# Side-chain requirements of a nanobody directed at thioredoxin

The target is a thioredoxin from Pseudobdellovibrionaceae, one of a family of small redox proteins.

Target sequence: MEILTIETFKEKVFDFTEHKEWVFKGQKPAIIDFYADWCGPCHQLNPILQDTEEIFKDRVNFYKVNTEESPELSALFEVQSIPALLFIPLGEEPAMSAGVIPRDKLEQAIKEIFKLI

The site combines helical residues L76 and F77, strand residues L86, A95 and M96, and loop residues F14, F16, H19 to W22, E78, E93 and P94. The binder is a 124-residue nanobody, numbered sequentially rather than by an antibody scheme.

Starting sequence: QVKLEESGGGLVQAGGSLRLSCAASERLNVFYTWAWFRQAPGAEREFVAVIGGLLGGTYYADSVKGRFTISRDNAKVTVYLQMNNLKREDTAVYFCAVRRGIRVRTDESEYQYWGQGTQVTVSS

Folding the sequences together gives this model.
């Protein structure tokens, strides 16, 4: 699961220096996990994300953002607590989910938000 | 559960100015978009202005460009519509609306939360 920097976020997700409106650069729906190394609940979420990635990796890109290394990205989305998941569909609105989410709820959310079978 | 309350409407002479306010019952983060719509007597409700949640991008109906300015306070509980150089055609009930979503939208069907409206009357 790729950890985004400011530079790779701008390249793969959204270049907030070129645009003042949301313009998603990706070709597939994406999920971004906002985390920190000190965050116990983030470590609980990580195996759930890894299992889910194995199911959806051909249809969904999975990314992480370290909130301590890239605080500008946390500020952009007003991430107030971690873990937080940003769901980025194609052609529709991104959505944010906070806290640890069970695997079955995460799979359901991916299917519903990204309109997948 | 978001409740919206408009204020600042009234009677004004053509060429004058008004500032409308819309207060939300709670702070709305960047995943909400705010808009103003208006409805003249006997007409369909129409889009006026929108301010996006992320980075605050704005968009205006052609009929109000250059005369109206939408803005949002830093606390993200109030949105404003500054209306300058008012015309008789601007007479309407003005509605504040909020959409769950980051992108600007001009179709009223995209908006989930609505205020009760405030009357603006522009006289000759």
């Amino acid at each position: 699961m790729e950890i985004l920097t400011i530079e790779t976020f701008k390249e793969k997700v959204f270049d907030f220096t070129e645009h003042k409106e949301w313009v998603f650069k990706g070709q597939k729906p994406a999920i971004i996990d906002f985390y920190a190394d000190w965050c116990g609940p983030c470590h609980q979420l990580n195996p759930i994300l890894q299992d889910t990635e194995e199911i959806f990796k051909d249809r969904v890109n999975f990314y992480k953002v370290n909130t301590e290394e890239s605080p500008e990205l946390s500020a952009l989305f007003e991430v107030q607590s971690i873990p937080a998941l940003l769901f980025i569909p194609l052609g529709e609105e991104p959505a944010m989910s906070a806290g640890v989410i069970p695997r079955d709820k995460l799979e359901q959310a991916i299917k519903e938000i990204f309109k997948l079978i | 559960q978001v409740k919206l309350e408009e204020s600042g409407g009234g009677l004004v002479q053509a060429g004058g100015s008004l500032r409308l306010s819309c207060a939300a019952s709670e702070r709305l983060n960047v995943f909400y978009t705010w808009a103003w719509f208006r409805q003249a007597p006997g007409a369909e409700r129409e889009f006026v202005a929108v301010i996006g949640g992320l980075l605050g991008g704005t968009y205006y109906a052609d009929s109000v460009k250059g005369r109206f300015t939408i803005s949002r306070d830093n606390a993200k509980v109030t949105v404003y519509l500054q209306m300058n150089n008012l015309k008789r055609e601007d007479t309407a009930v003005y509605f504040c609306a909020v959409r769950r979503g980051i992108r600007v939208r001009t179709d009223e069907s995209e908006y989930q939360y609505w205020g009760q409206g405030t009357q603006v009357t522009v006289s000759s």

All structures and effects on binding described here are computed, not measured. Each mutant is compared with its parent, the best design up to that point. The first parent is the starting design, which cannot be placed reliably on the target.

## 1. F31P and L55G

The F31P/L55G mutant is predicted to bind more weakly than the parent. The edits remove an aromatic ring from CDR1 and a hydrophobic side chain from CDR2, and both alter backbone flexibility. Neither design has a dependable pose, so contacts cannot explain the decline. Both edits are dropped.

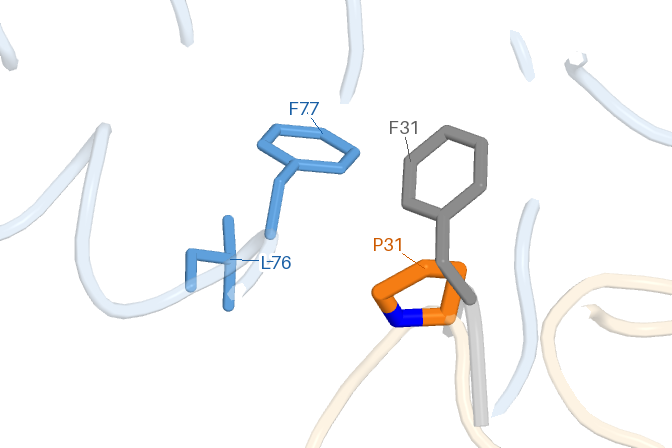
F31P near target L76 and F77, with the old binder laid onto the new pose (old side chain gray, new orange, target residues blue). Each close-up shows one of several predicted models, with close polar atoms joined by dashes; the discussion ignores those that don't recur across predictions.

## 2. R27Y and V104S

R27Y with V104S is expected to improve binding. A defined pose emerges, in which Y27 of CDR1 hydrogen-bonds to target E78 and S104 of CDR3 to target E21. Hydroxyl groups suit these carboxylates, although the contribution of each edit cannot be separated. This mutant becomes the parent.

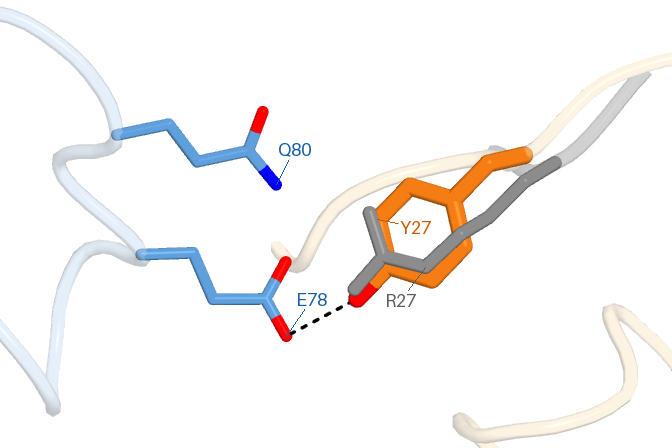
R27Y with target E78 and Q80.

## 3. L54I

Taken alone, L54I is predicted to make the nanobody bind far less tightly. In the parent, L54 of CDR2 rests against target W22, L76 and F77, whereas the mutant has no reliable placement. Isoleucine is similarly hydrophobic but branches closer to the backbone, which suggests that this patch is sensitive to shape. Leucine stays.

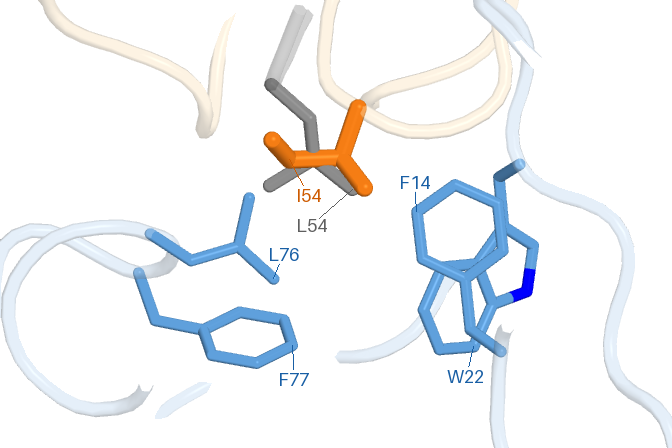
L54I laid onto the parent's pose, with target F14, W22, L76 and F77.

## 4. N29H and G101I

N29H and G101I together yield a much looser predicted binder. N29 of CDR1 only grazes target E78, as G101 of CDR3 does target E93, yet their replacement leaves the pose uncertain. Such marginal contacts do not explain the loss, and either edit might disturb its loop. Neither is kept.

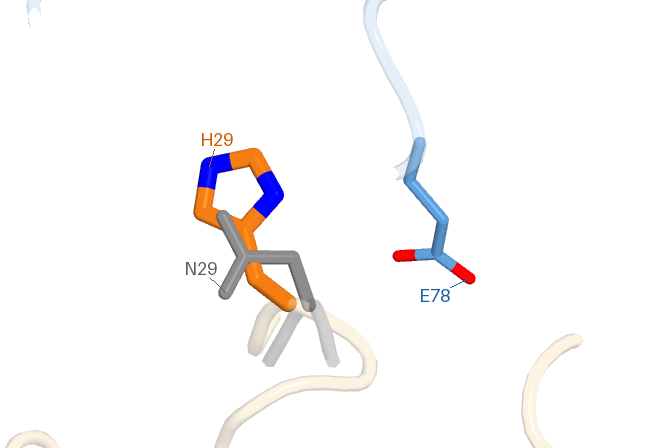
N29H superposed on the parent's pose, beside target E78.

## 5. F31V and R103Q

The F31V/R103Q mutant is expected to bind far more weakly than the parent. Binder F31 lies against target F77, L86, P94 and M96, while binder R103 contacts target E93 and forms a backbone hydrogen bond with it. No convincing pose survives. Valine may be too small to cover the hydrophobic patch, but its effect is not isolated, and the pair is discarded.

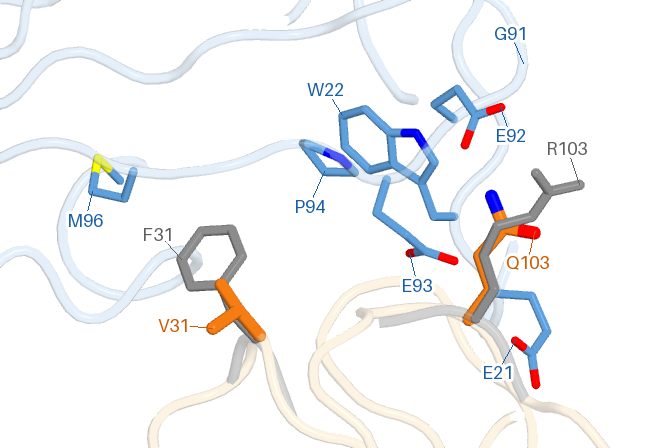
R103Q and F31V laid onto the parent's pose, with target residues including W22, E93, P94 and M96.

## 6. I102M and R103N

I102M with R103N greatly improves predicted binding. In CDR3, I102 lies against target W22 and P94, whereas M102 reaches target F77 and P94. Binder R103 engages only target E93, but N103 also meets target E21 and W22 and hydrogen-bonds to the W22 backbone. Both positions keep their backbone hydrogen bonds to target E93, and binder S104 gains one to target E21.

The edits may be complementary, with flexible methionine moving toward the target's phenylalanine while the short amide settles beside its tryptophan. Both pass into the new parent.

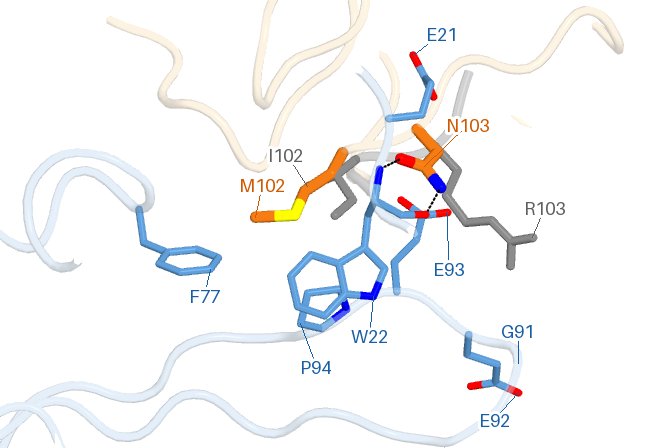
I102M and R103N among target residues including E21, W22, F77, E93 and P94.

## 7. L55E

By itself, the L55E mutant is expected to bind about as tightly as the parent. L55 of CDR2 touches target F14, F16, K20 and L76, while glutamate finds no lasting partner. Binder L54 also exchanges target W22, L76 and F77 for E21. A new hydrogen bond from binder Y59 to target E21, and contact between binder F31 and target P94, may offset these losses. The parent is retained.

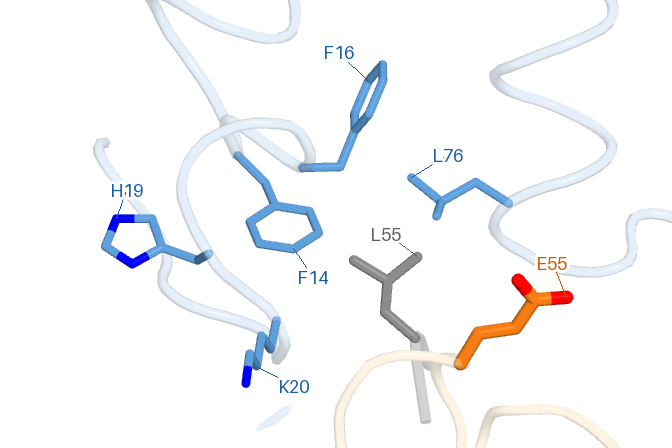
L55E with target F14, F16, H19, K20 and L76.

## 8. G101N

G101N, applied to this parent, is predicted to yield a far looser binder. The glycine hardly meets target E93, but with asparagine the complex is no longer well defined. Because this edit stands alone, it implicates position 101 directly, perhaps because CDR3 needs a backbone conformation that glycine adopts most easily. The edit is rejected.

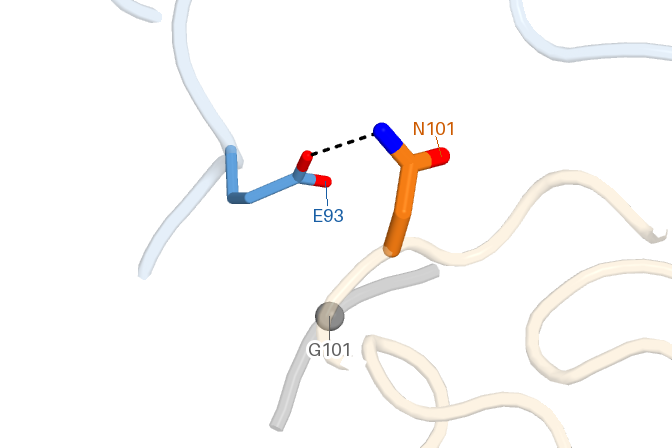
G101N beside target E93.

## 9. G101S

The G101S mutant is expected to show much weaker binding than the parent. The glancing contact with target E93 again gives way to an unresolved pose. Even a small polar side chain is costly, consistent with a conformational role for glycine, which is kept.

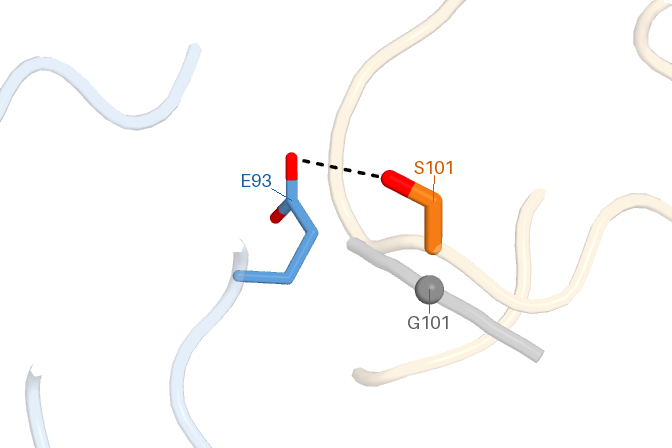
G101S beside target E93.

## 10. G101K

G101K impairs modelled binding. The pose holds, with lysine lying along target E93. Neighbouring binder M102 now leans on target E93 but loses its backbone hydrogen bond there and its contact with target F77, while binder L55 leaves target L76. Attraction to the glutamate may partly compensate for a distorted loop, which would explain why lysine fares less badly than the smaller serine. The parent is unchanged.

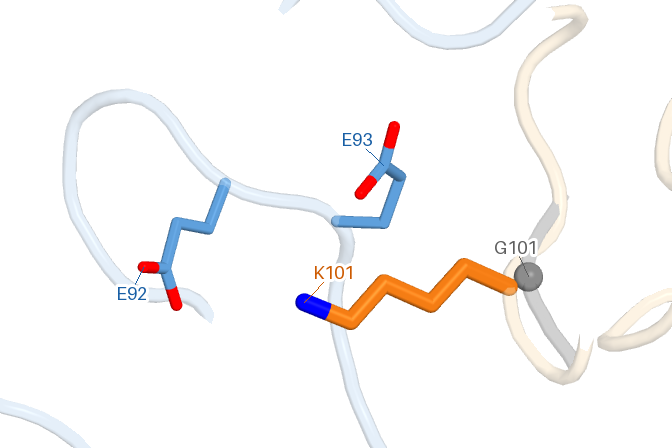
G101K with target E92 and E93.

## 11. L54Y and Y59E

Taken together, L54Y and Y59E are predicted to loosen binding severely. In CDR2, L54 fits against target F14, W22, L76 and F77, and Y59 against target E21; the mutant cannot be positioned with confidence. Tyrosine could crowd the hydrophobic patch, or glutamate could repel target E21. Neither edit goes forward.

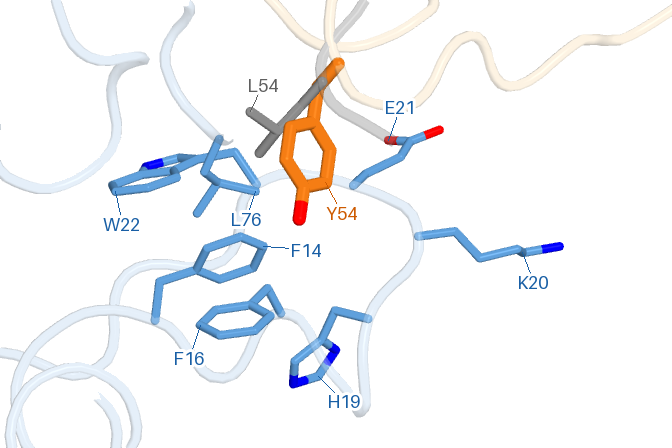
L54Y with target residues including F14, F16, W22 and L76.

## 12. Y59S

Y59S yields a binder predicted to be roughly equivalent to the parent. Serine gives up the ring's contact with target E21, while binder F31 picks up target P94. The aromatic side chain at 59 therefore appears dispensable, but removing it offers no advantage and it stays.

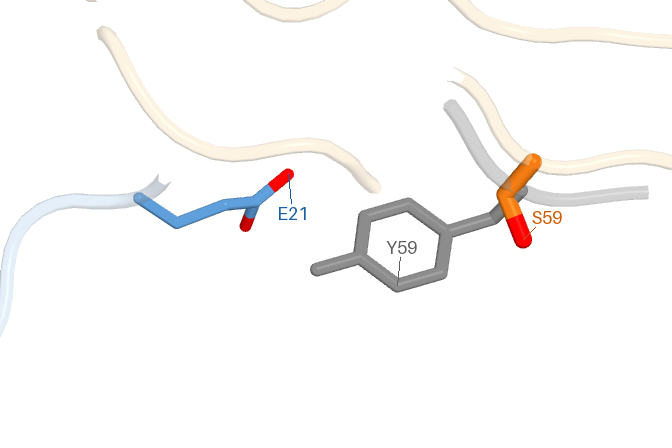
Y59S beside target E21.

## 13. G101Q and N103S

The G101Q/N103S mutant is expected to bind far more weakly than the parent. Its pose is uncertain, and serine may be too short to reproduce the contacts of binder N103 with target E21, W22 and E93. However, replacing binder G101 could alone account for the result. Both edits are set aside.

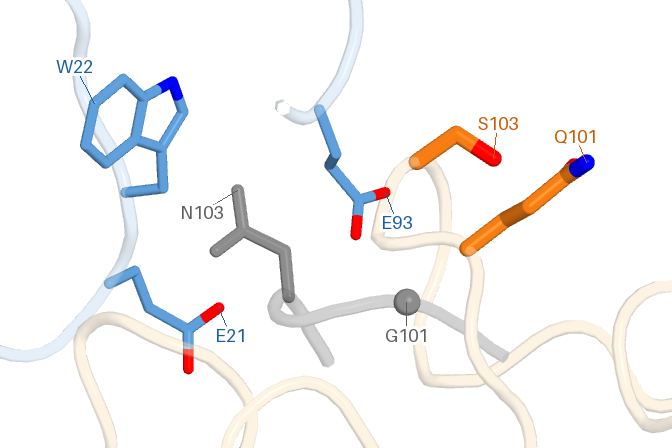
N103S and G101Q laid onto the parent's pose, with target E21, W22 and E93.

## 14. F31W and G101R

F31W with G101R severely impairs computed binding. Binder F31 fits against target F77, L86 and M96, and binder G101 skims target E93, but the mutant lacks a credible pose. The larger indole may fit poorly, although the simultaneous loss of glycine prevents a verdict on tryptophan. The parent stands.

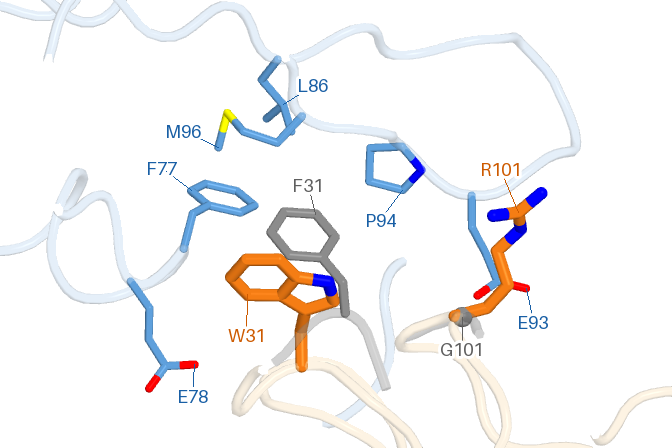
F31W and G101R on the parent's pose, with target residues including F77, L86, E93 and M96.

## 15. V30I

On its own, the V30I mutant is predicted to bind less tightly than the parent. This CDR1 position keeps its packing against target F77 and E78 and its backbone hydrogen bond to the latter. The losses lie elsewhere: binder F31 and L54 leave target F77, and binder Y27 no longer rests on target E78. Binder F31 does gain target P94, but the added bulk seems to displace the surrounding interface. Valine is retained.

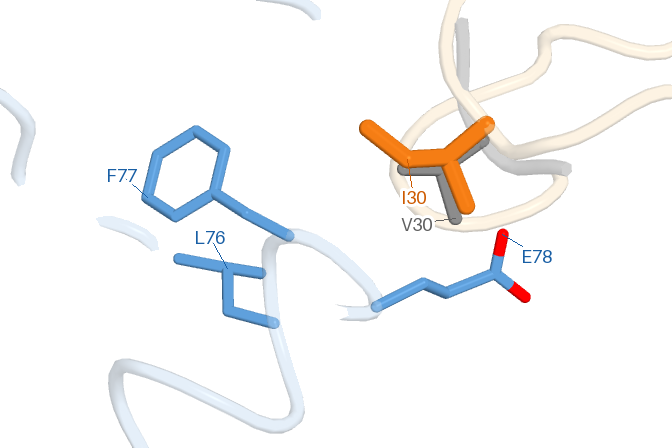
V30I with target L76, F77 and E78.

## 16. M102L

M102L is expected to yield a looser binder. Leucine preserves the contact with target P94 and the backbone hydrogen bond to target E93, but meets target W22 instead of F77, as isoleucine does. Binder S104 loses a hydrogen bond to target E21 as binder Y59 gains one, and binder L55 and N103 lose packing against target L76 and E93, respectively. Unbranched methionine apparently fits better and is kept.

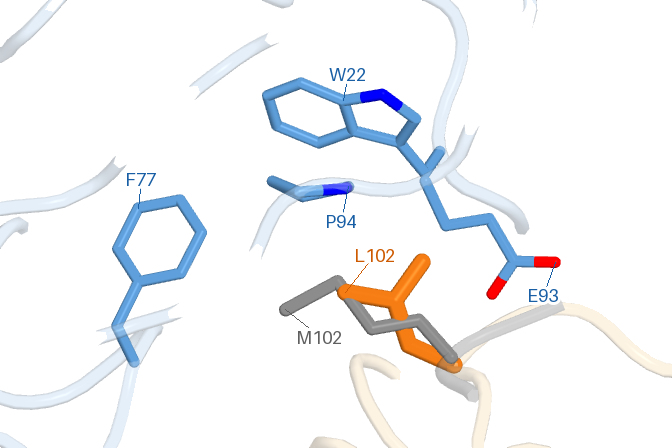
M102L with target W22, F77, E93 and P94.

## 17. N29G and G101S

The N29G/G101S mutant is predicted to show far weaker binding than the parent. The original residues only brush target E78 and E93, and the mutant has no trustworthy placement. This resembles G101S alone, so the new glycine in CDR1 provides no evident rescue. Both edits are dropped.

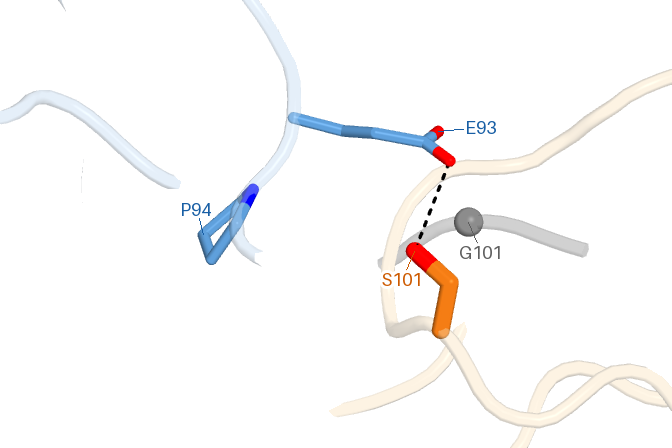
G101S with target E93 and P94.

## 18. G57A

G57A improves modelled binding. G57 of CDR2 scarcely reaches target K20 and E21, whereas alanine sits against both, its methyl group plausibly filling a small gap beside this loop. Binder F31 also gains target P94, but that contact appears in neutral and unfavorable mutants too, making it a poor explanation. The edit is adopted.

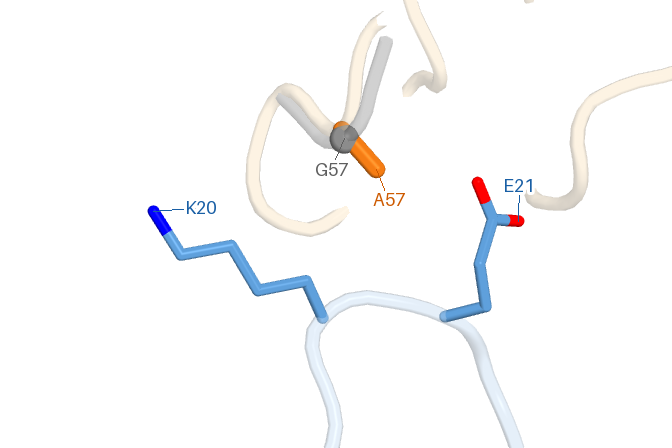
G57A with target K20 and E21.

## The resulting design and the target's preferences

The best design carries R27Y, G57A, I102M, R103N and V104S. It has a confidently modelled interface and is predicted to bind far better than the starting nanobody.

Final sequence: QVKLEESGGGLVQAGGSLRLSCAASEYLNVFYTWAWFRQAPGAEREFVAVIGGLLGATYYADSVKGRFTISRDNAKVTVYLQMNNLKREDTAVYFCAVRRGMNSRTDESEYQYWGQGTQVTVSS

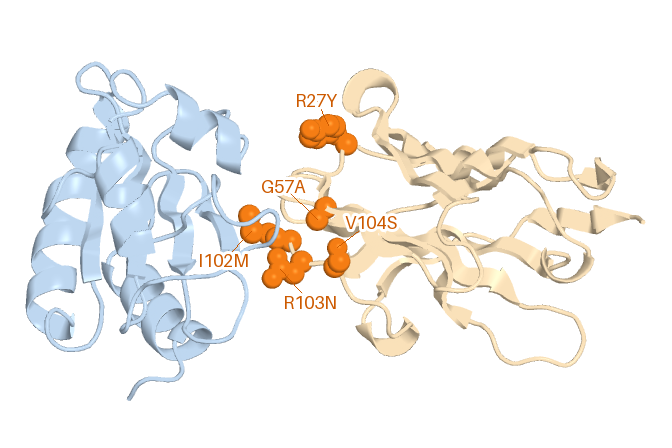
The final complex, with the target pale blue, the binder pale orange and side chains that differ from the start as orange spheres.

The predictions favor closely fitted hydrophobic side chains around target F77, supplied by binder V30, F31, L54 and M102. Around this core they favor polar partners for the target's glutamates: binder Y27 for target E78, binder S104 for target E21, and the unedited binder R99 and R105, which form salt bridges with target E93. A short amide at binder position 103 suits the backbone of target W22, and alanine at 57 suits the adjoining target loop. Binder positions 55 and 59 appear more permissive, accepting glutamate and serine, respectively.

The changes to avoid include seemingly conservative ones, since isoleucine at binder position 30 or 54 and leucine at 102 all weaken predicted binding. The predictions also consistently favor glycine at binder position 101, even though it makes almost no contact with the target.